# Fitting a helical minibinder to ribosomal protein bL9

How do you grip a surface where greasy side chains sit right beside charges of both signs? That is the problem posed by this site on large ribosomal subunit protein bL9, from Candidatus Uhrbacteria. A target helix offers valines and a leucine among acidic residues, while nearby strands and loops present lysines, an arginine and glycines.

Every structure and binding outcome here is a computational prediction, and none comes from an assay.

Here is the target, possibly one domain of the protein: MKVILLKDVKGKGYKGAVVDVSDGYAQNFLFPQALGVPATKEALLKMQAQEKRVERELVKVDDQARRAVAELDGTTLTLAVKANDDGTLYAAVSEKDVVKAAQEQGVKLKPKRVVFSAPIKEIGSFLVVAEFPGGYEAEFSIIVEAK

And here is the starting binder, 80 residues long: QENYEEQVRILLSSQGISEELREKYEALRREKEEFRRMGSSSEERRRFEREYENKMFRLLQEIIQYRQRRREEAREELRQ

Structure prediction before any mutation:
């Protein structure tokens, strides 16, 4: 019988695989241990829909990363933050500050992380790197100003 | 936290995926198992995990491109 695996099963396949096994193996081993379900037409169609959803989501994530890099790489963002009279910040610039500033300038920035070479604790101009899924990177400047 | 490895597993379960793509996944799994056995600092572990996720993301893209190429080839065969 055809079975959809709910977990990895050594010698049979990975989670989500459709495998052909003996009825006894399915009924006495896979089903009682919640390792699989019968591969009905309805279950297979649901699995194919999930596969298409995975494909669409990755295309979206990749497109968003590429657009963000194209808009930011080699550019400058301005950040307005709270600072002392001598130009020292009360807190180091955070990733959230950078993402918010990008959004205010019309750039939808969803990085995995923003890399600072050193903590930014004063007003000035600084180089930062945004890292995205798949290893794409944007290197850009931020101008930190008092607000 | 994105889990691209689970998405790779979902797509590799499909019929008609090439042996080469399955081998690329298995190679990345072996690399992770070897790293886990070696003992490492927290920073080394974080660096490996980021790189591993990036590799899984790129593999997921390869699998998707392969599936799209197969679908287009199937459409062309039906038109003949």

The binder's first and third helices lie against the target's helix, and the third also reaches the turn around target P133 and G134. Swaps always refer to binder residues. We compare each variant with the working design, meaning the best one so far.

## 1. R9E

We begin in the first helix, where R9 just grazes target D8 and K15. With glutamate there, predicted affinity increases, and this becomes the working design.

E9 only brushes target K15, so the benefit may come from removing a positive charge near that lysine. Other contacts move too: binder L11 gains target E55 and binder R22 gains target Y14, while binder E6 loses its salt bridge to K15 and binder Y4 leaves target P133.

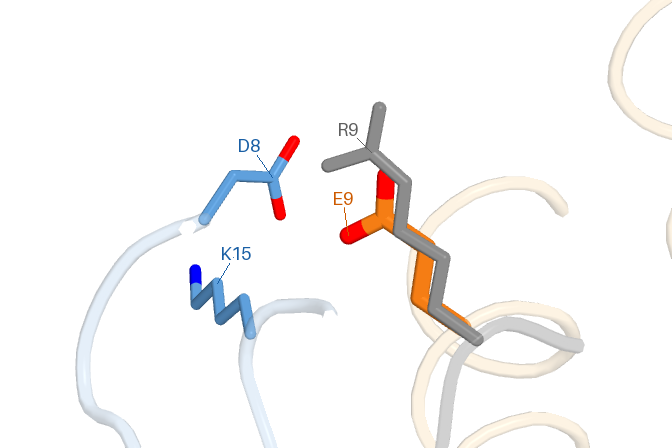
R9E beside target D8 and K15, with the old side chain gray, the new one orange and target residues blue. Here and below, any dashes link polar atoms that lie close in one sampled model; a bond that most other predictions lack is treated as absent in the text.

## 2. I64V and L78N

In the third helix, I64 rests on target E55 and L58, while L78 has no lasting target contact. Predicted binding is improved, and we carry both swaps forward.

V64 keeps the same partners with one carbon fewer, and N78 stays clear of the target. Binder Y4 returns to target P133, and binder E9 forms a salt bridge with target K15. The smaller valine may let the helices settle better, but we cannot divide the credit between the swaps.

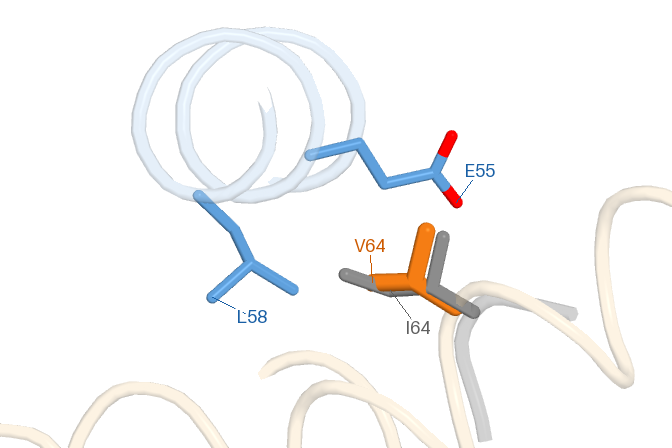
I64V with target E55 and L58.

## 3. E53D

Also in the third helix, E53 makes glancing contact with target K112. Shortening it to aspartate leaves predicted binding unchanged, so the working design stands.

D53 is just as marginal. Binder R50 stops packing against K112 at no evident cost, and the length of this acid seems unimportant.

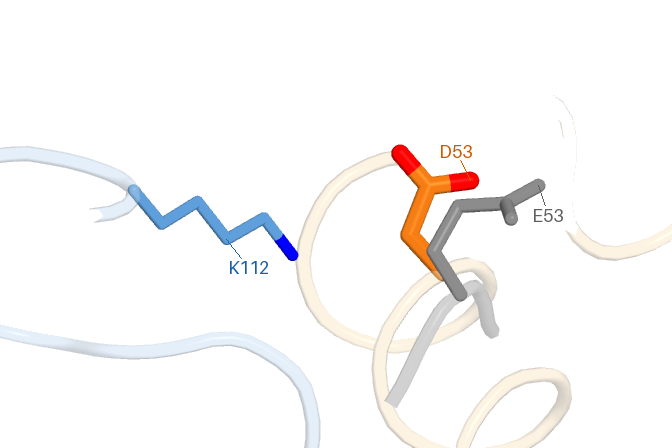
E53D near target K112.

## 4. I10F and L60P

Now take two hydrophobic contacts: I10 in the first helix lies against target Q50, E51 and V54, and L60 in the third lies against target L58. Predicted affinity decreases sharply, and we keep neither swap.

Both new residues reach the same partners, but the binder shifts on the target. Binder S13 leaves target G16, and the links from binder E9 and R50 to target K15 and K112, respectively, break. Proline lacks the backbone NH that a helix needs, and phenylalanine may be too bulky here. Either could be responsible.

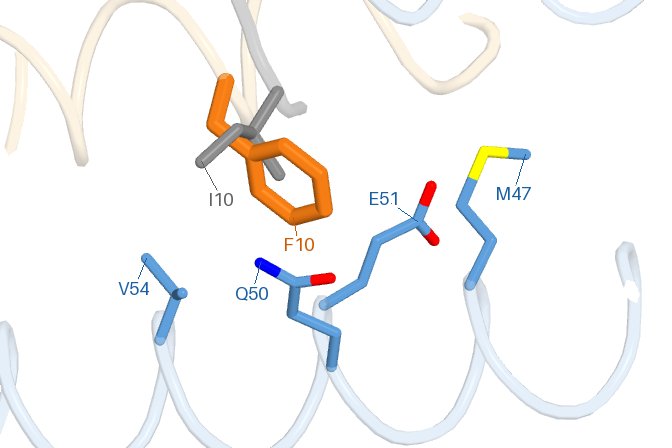
I10F among target M47, Q50, E51 and V54.

## 5. Q61K

Binder Q61, in the third helix, packs against target L58 and hydrogen-bonds to target D62. Lysine here is predicted to boost binding, and it joins the working design.

K61 gives up L58 but lies against D62, forms a salt bridge with it and hydrogen-bonds to target Y136. Pairing opposite charges, with the tyrosine hydroxyl as an extra partner, probably outweighs any repulsion from nearby target R66.

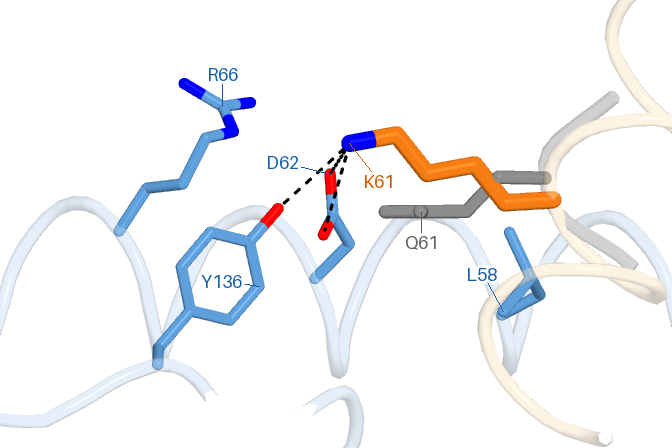
Q61K with target L58, D62, R66 and Y136.

## 6. E53V and F57Y

Binder E53 skims target K112. One turn along, F57 nestles among target L58, V61, D62, P133 and G134. For this pair, predicted binding is reduced, and the working design stays.

V53 has no lasting target contact. Y57 gains a hydrogen bond to D62 but loses V61, and binder Y4 comes off P133. Looser packing could matter, as could removing an acid near a lysine, and this variant cannot separate the two.

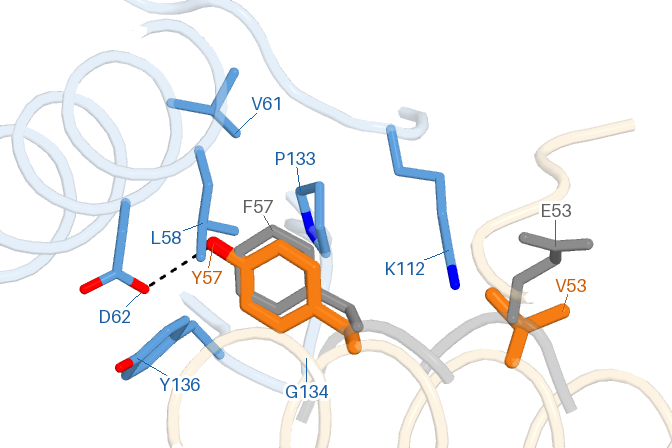
F57Y and E53V with target L58, V61, D62, K112, P133, G134 and Y136.

## 7. E44A

E44, in the third helix, makes no regular contact with the target. Predicted affinity holds level with alanine, and the swap is not retained. A44 has no target partner either, which probably explains the indifference.

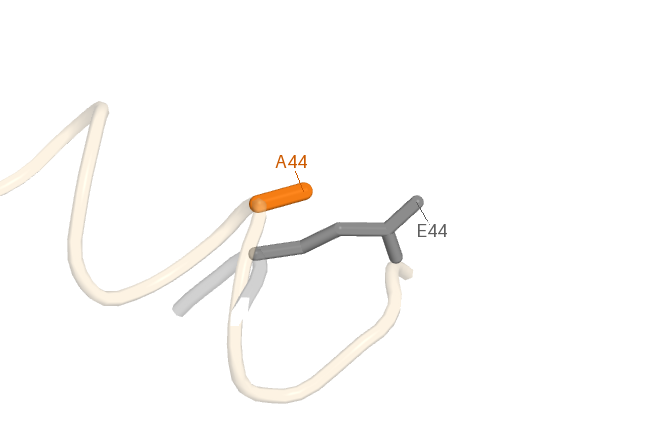
E44A, with no target residue close enough to draw.

## 8. Y25F and E26D

These second-helix residues touched target Y14 in the starting design, but neither does so consistently in the working design. Predicted binding is unchanged, and we leave both as they were.

F25 remains out of contact and D26 only brushes Y14, so there seems little here to gain or lose.

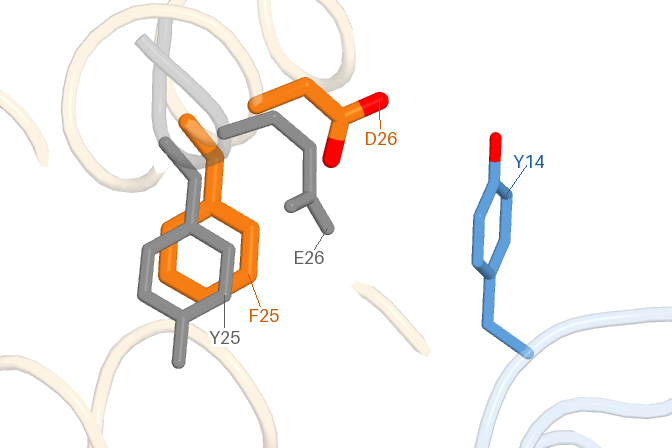
E26D and Y25F near target Y14.

## 9. E26D and E53D

Here two glutamates are shortened together: E26, which lacks a settled partner, and E53, which grazes target K112. The pair makes no difference to predicted affinity and is set aside.

D26 finds no partner, and D53 still grazes the lysine. Both keep their charge at the fringe of the interface, which is probably why little changes.

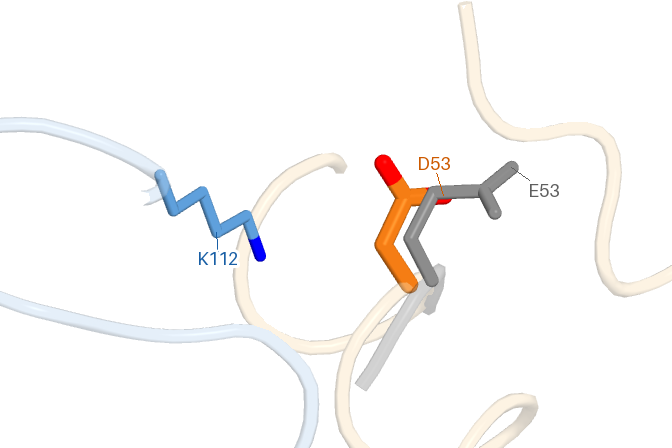
E53D beside target K112.

## 10. E9M and Q68F

In the current working design, E9 no longer holds a steady target contact, while Q68 in the third helix lightly touches target V59. Predicted binding stays where it was, and neither swap goes forward.

M9 has no partner, and F68 packs against target E55 and V59. Notice that added packing need not bring a predicted gain.

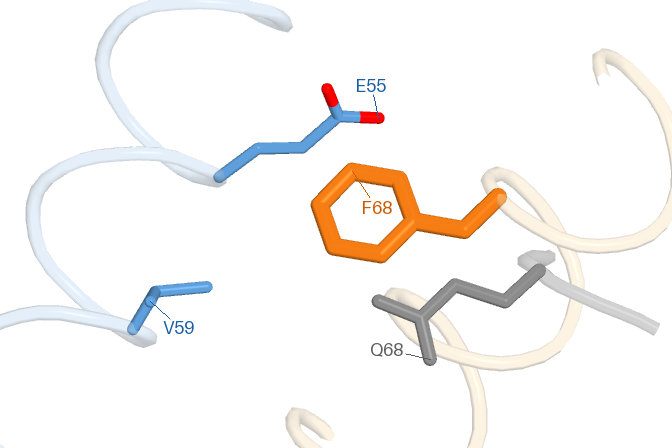
Q68F with target E55 and V59.

## 11. S13G

In the first helix, S13 hydrogen-bonds to the backbone of target K15 and rests on target G16. With glycine, predicted affinity is essentially the same, so serine stays.

G13 only skims the target from K15 to V18, while binder R29 gains a salt bridge to target D8. Either the serine's bond is worth little or the new bridge compensates.

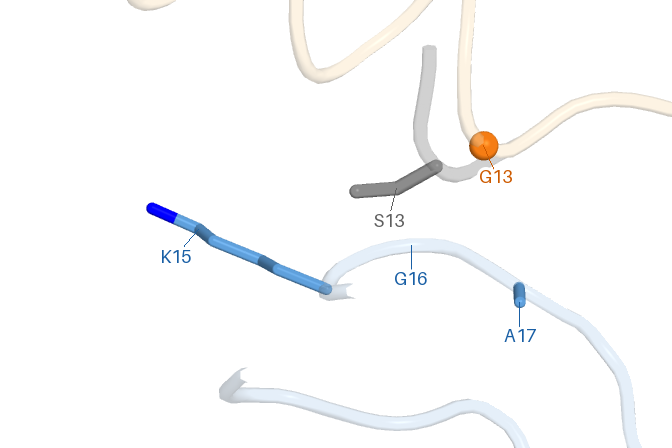
S13G alongside target K15, G16 and A17.

## 12. E26D and Q68F

This variant combines swaps at E26, which has no firm contact, and Q68, at the edge of target V59. Predicted binding is unaffected, and the working design remains.

D26 grazes target Y14, and F68 again covers target E55 and V59. Both sites may be too exposed to contribute much.

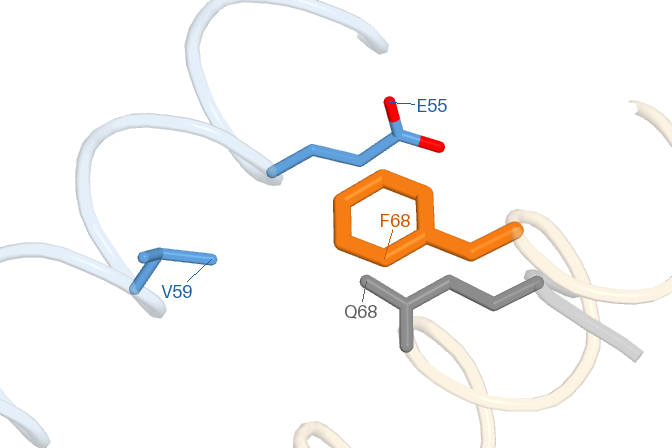
Q68F next to target E55 and V59.

## 13. Q68F

What about replacing Q68 alone, with its faint contact to target V59? Predicted affinity does not move, and we keep glutamine.

F68 packs against V59, this time without target E55. With no second swap to mask it, the ring appears to be tolerated and nothing more.

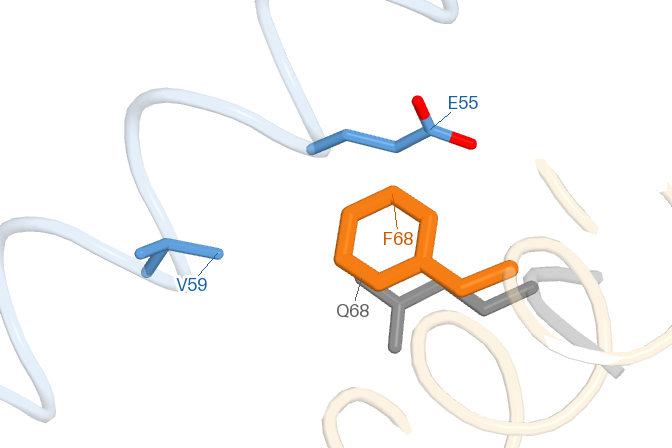
Q68F near target E55 and V59.

## 14. E9M

Now E9, still without a stable target partner, is replaced by itself. Predicted binding is unchanged, and glutamate stays.

M9 brushes target K15. Since a neutral side chain serves as well as an acid, the earlier gain from R9E probably owes more to losing arginine than to any salt bridge.

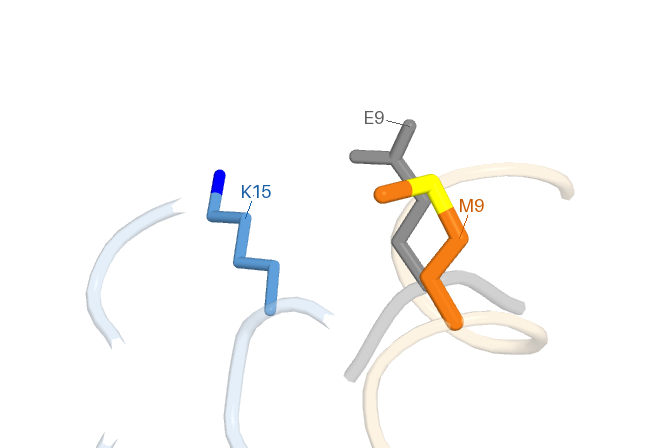
E9M beside target K15.

## 15. E26D

We also look at E26 singly, again starting from no persistent target contact. Aspartate is predicted neither to boost nor to diminish binding, and it is not adopted.

D26 just reaches target Y14. As in the paired variants, either acid seems to do.

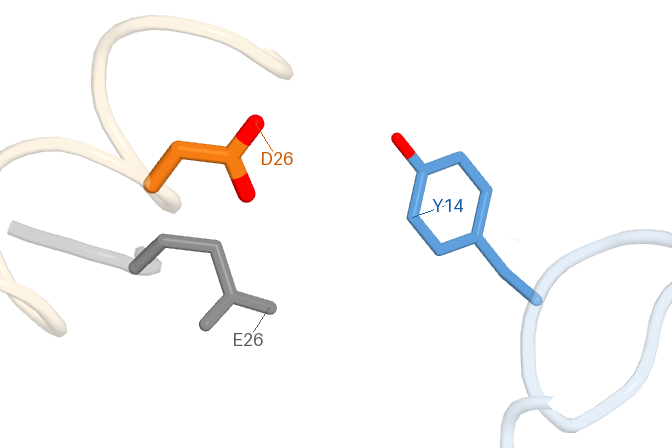
E26D near target Y14.

## 16. L11T and R67K

L11, in the first helix, packs against target E51 and V54. R67, in the third, forms salt bridges with target E51 and E55. Predicted affinity remains about equal, so we keep the original pair.

T11 retains V54 but loses E51, while binder L60 picks up V54. K67 preserves both salt bridges, suggesting that lysine can stand in for arginine here.

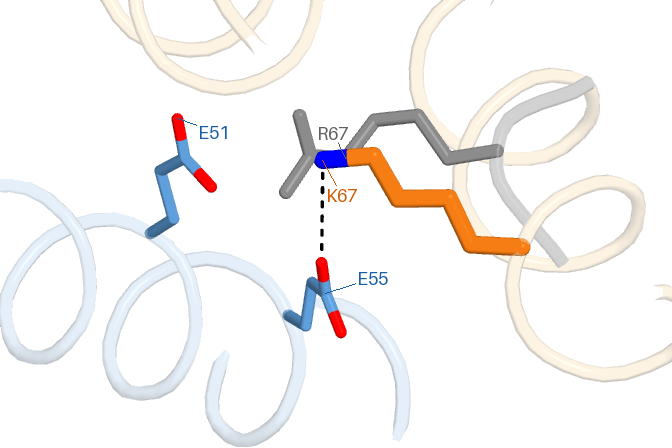
R67K with target E51 and E55.

## 17. S18P

S18 sits in the loop after the first helix, without a regular target contact. Predicted binding is unaltered, and the swap is not taken up.

P18 also stays off the target. A loop can often accommodate proline's restricted backbone more easily than the middle of a helix can.

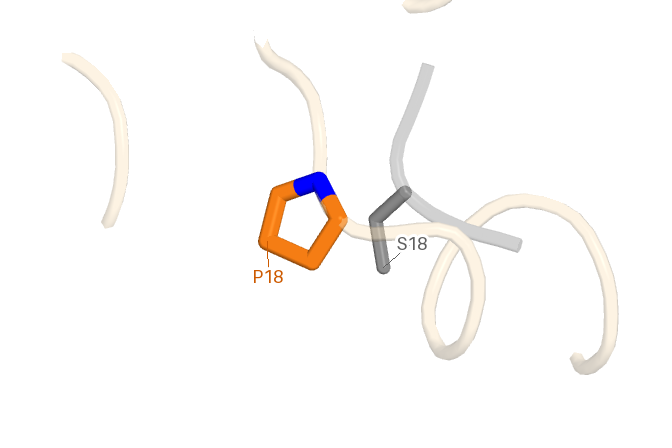
S18P, with no target residue near enough to draw.

## 18. N54I and F57Y

Binder N54, in the third helix, hydrogen-bonds to target K112 and the backbone of target G134 and G135, and it packs against G134. Binder F57 lies among target L58, V61, D62, P133 and G134. Together, these swaps leave predicted binding unchanged, and neither is kept.

I54 trades the hydrogen bonds for packing on both glycines. Y57 again loses V61 and bonds to D62. So tyrosine does not always carry a net predicted cost, and packing may substitute for the asparagine's bonds, though opposing effects could be cancelling.

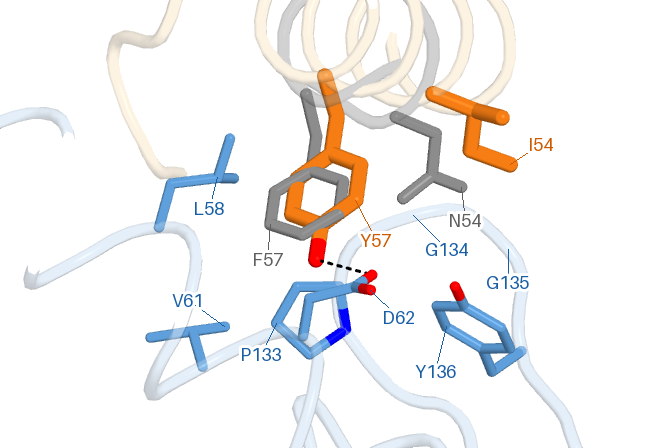
F57Y and N54I with target L58, V61, D62, P133, G134, G135 and Y136.

## 19. N54Q and R67N

Binder N54 hydrogen-bonds to target K112, G134 and G135, while binder R67 pairs with target E51 and E55. This combination is predicted to diminish binding, and the working design stands.

Q54 merely packs against G135, and N67 hardly reaches E55. Binder Y4 and F57 both lose target P133. Because the N54I variant shed the same hydrogen bonds without a net penalty, the missing charge at binder position 67 is a plausible cause, although neither swap is isolated.

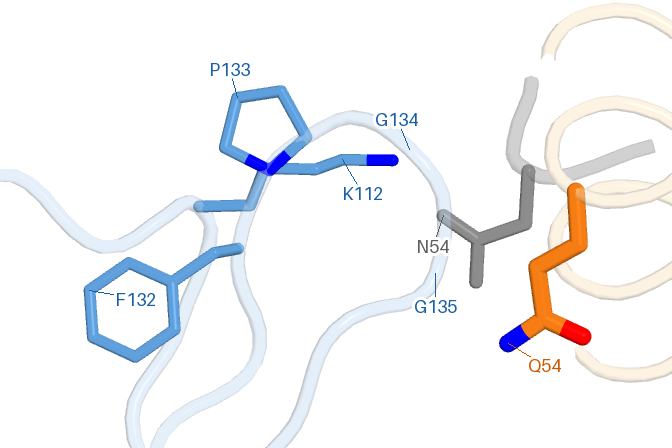
N54Q with target K112, F132, P133, G134 and G135.

## What this target wants

The best design overall is variant 5, carrying R9E, Q61K, I64V and L78N. Its predicted binding is greatly improved over the start, and its interface is modelled with confidence.

Here is its sequence: QENYEEQVEILLSSQGISEELREKYEALRREKEEFRRMGSSSEERRRFEREYENKMFRLLKEIVQYRQRRREEAREENRQ

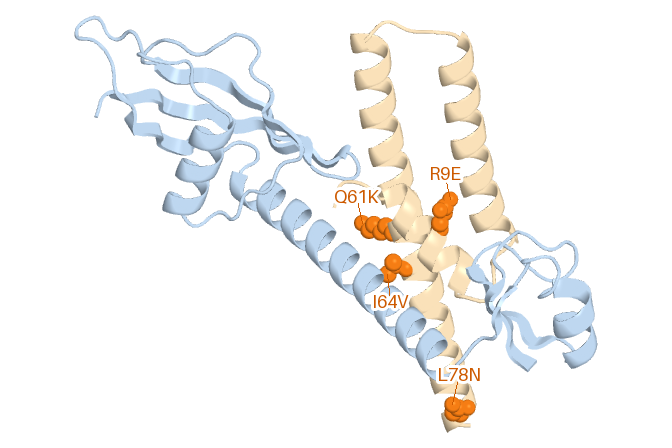
The whole final complex, with the target pale blue, the binder pale orange and the side chains that differ from the start as orange spheres.

The predictions favor hydrophobic packing along the target's helix. Binder I10 and L11 cover target V54, binder L60 and V64 cover target L58, and an aromatic ring at binder position 57 spans from that helix to target P133 and G134. Compact side chains appear sufficient at binder positions 11 and 64.

Around that core, the predictions favor positive charges facing the target's acids. The clearest case is binder K61 against target D62. Arginine or lysine at binder position 67 pairs with target E51 and E55, and binder R71 also reaches E55. At the glycine turn, binder N54 and R58 bond to the target backbone, though isoleucine at 54 is tolerated alongside Y57. Near target K15, binder position 9 does better in the predictions with an acidic or neutral residue than with arginine.

The combinations to avoid are I10F with L60P above all, then E53V with F57Y and N54Q with R67N. The swaps tried at binder positions 13, 18, 25, 26, 44 and 68 make little predicted difference. What the predictions favor is an intact helical scaffold, a well-fitted hydrophobic core and complementary charges around it.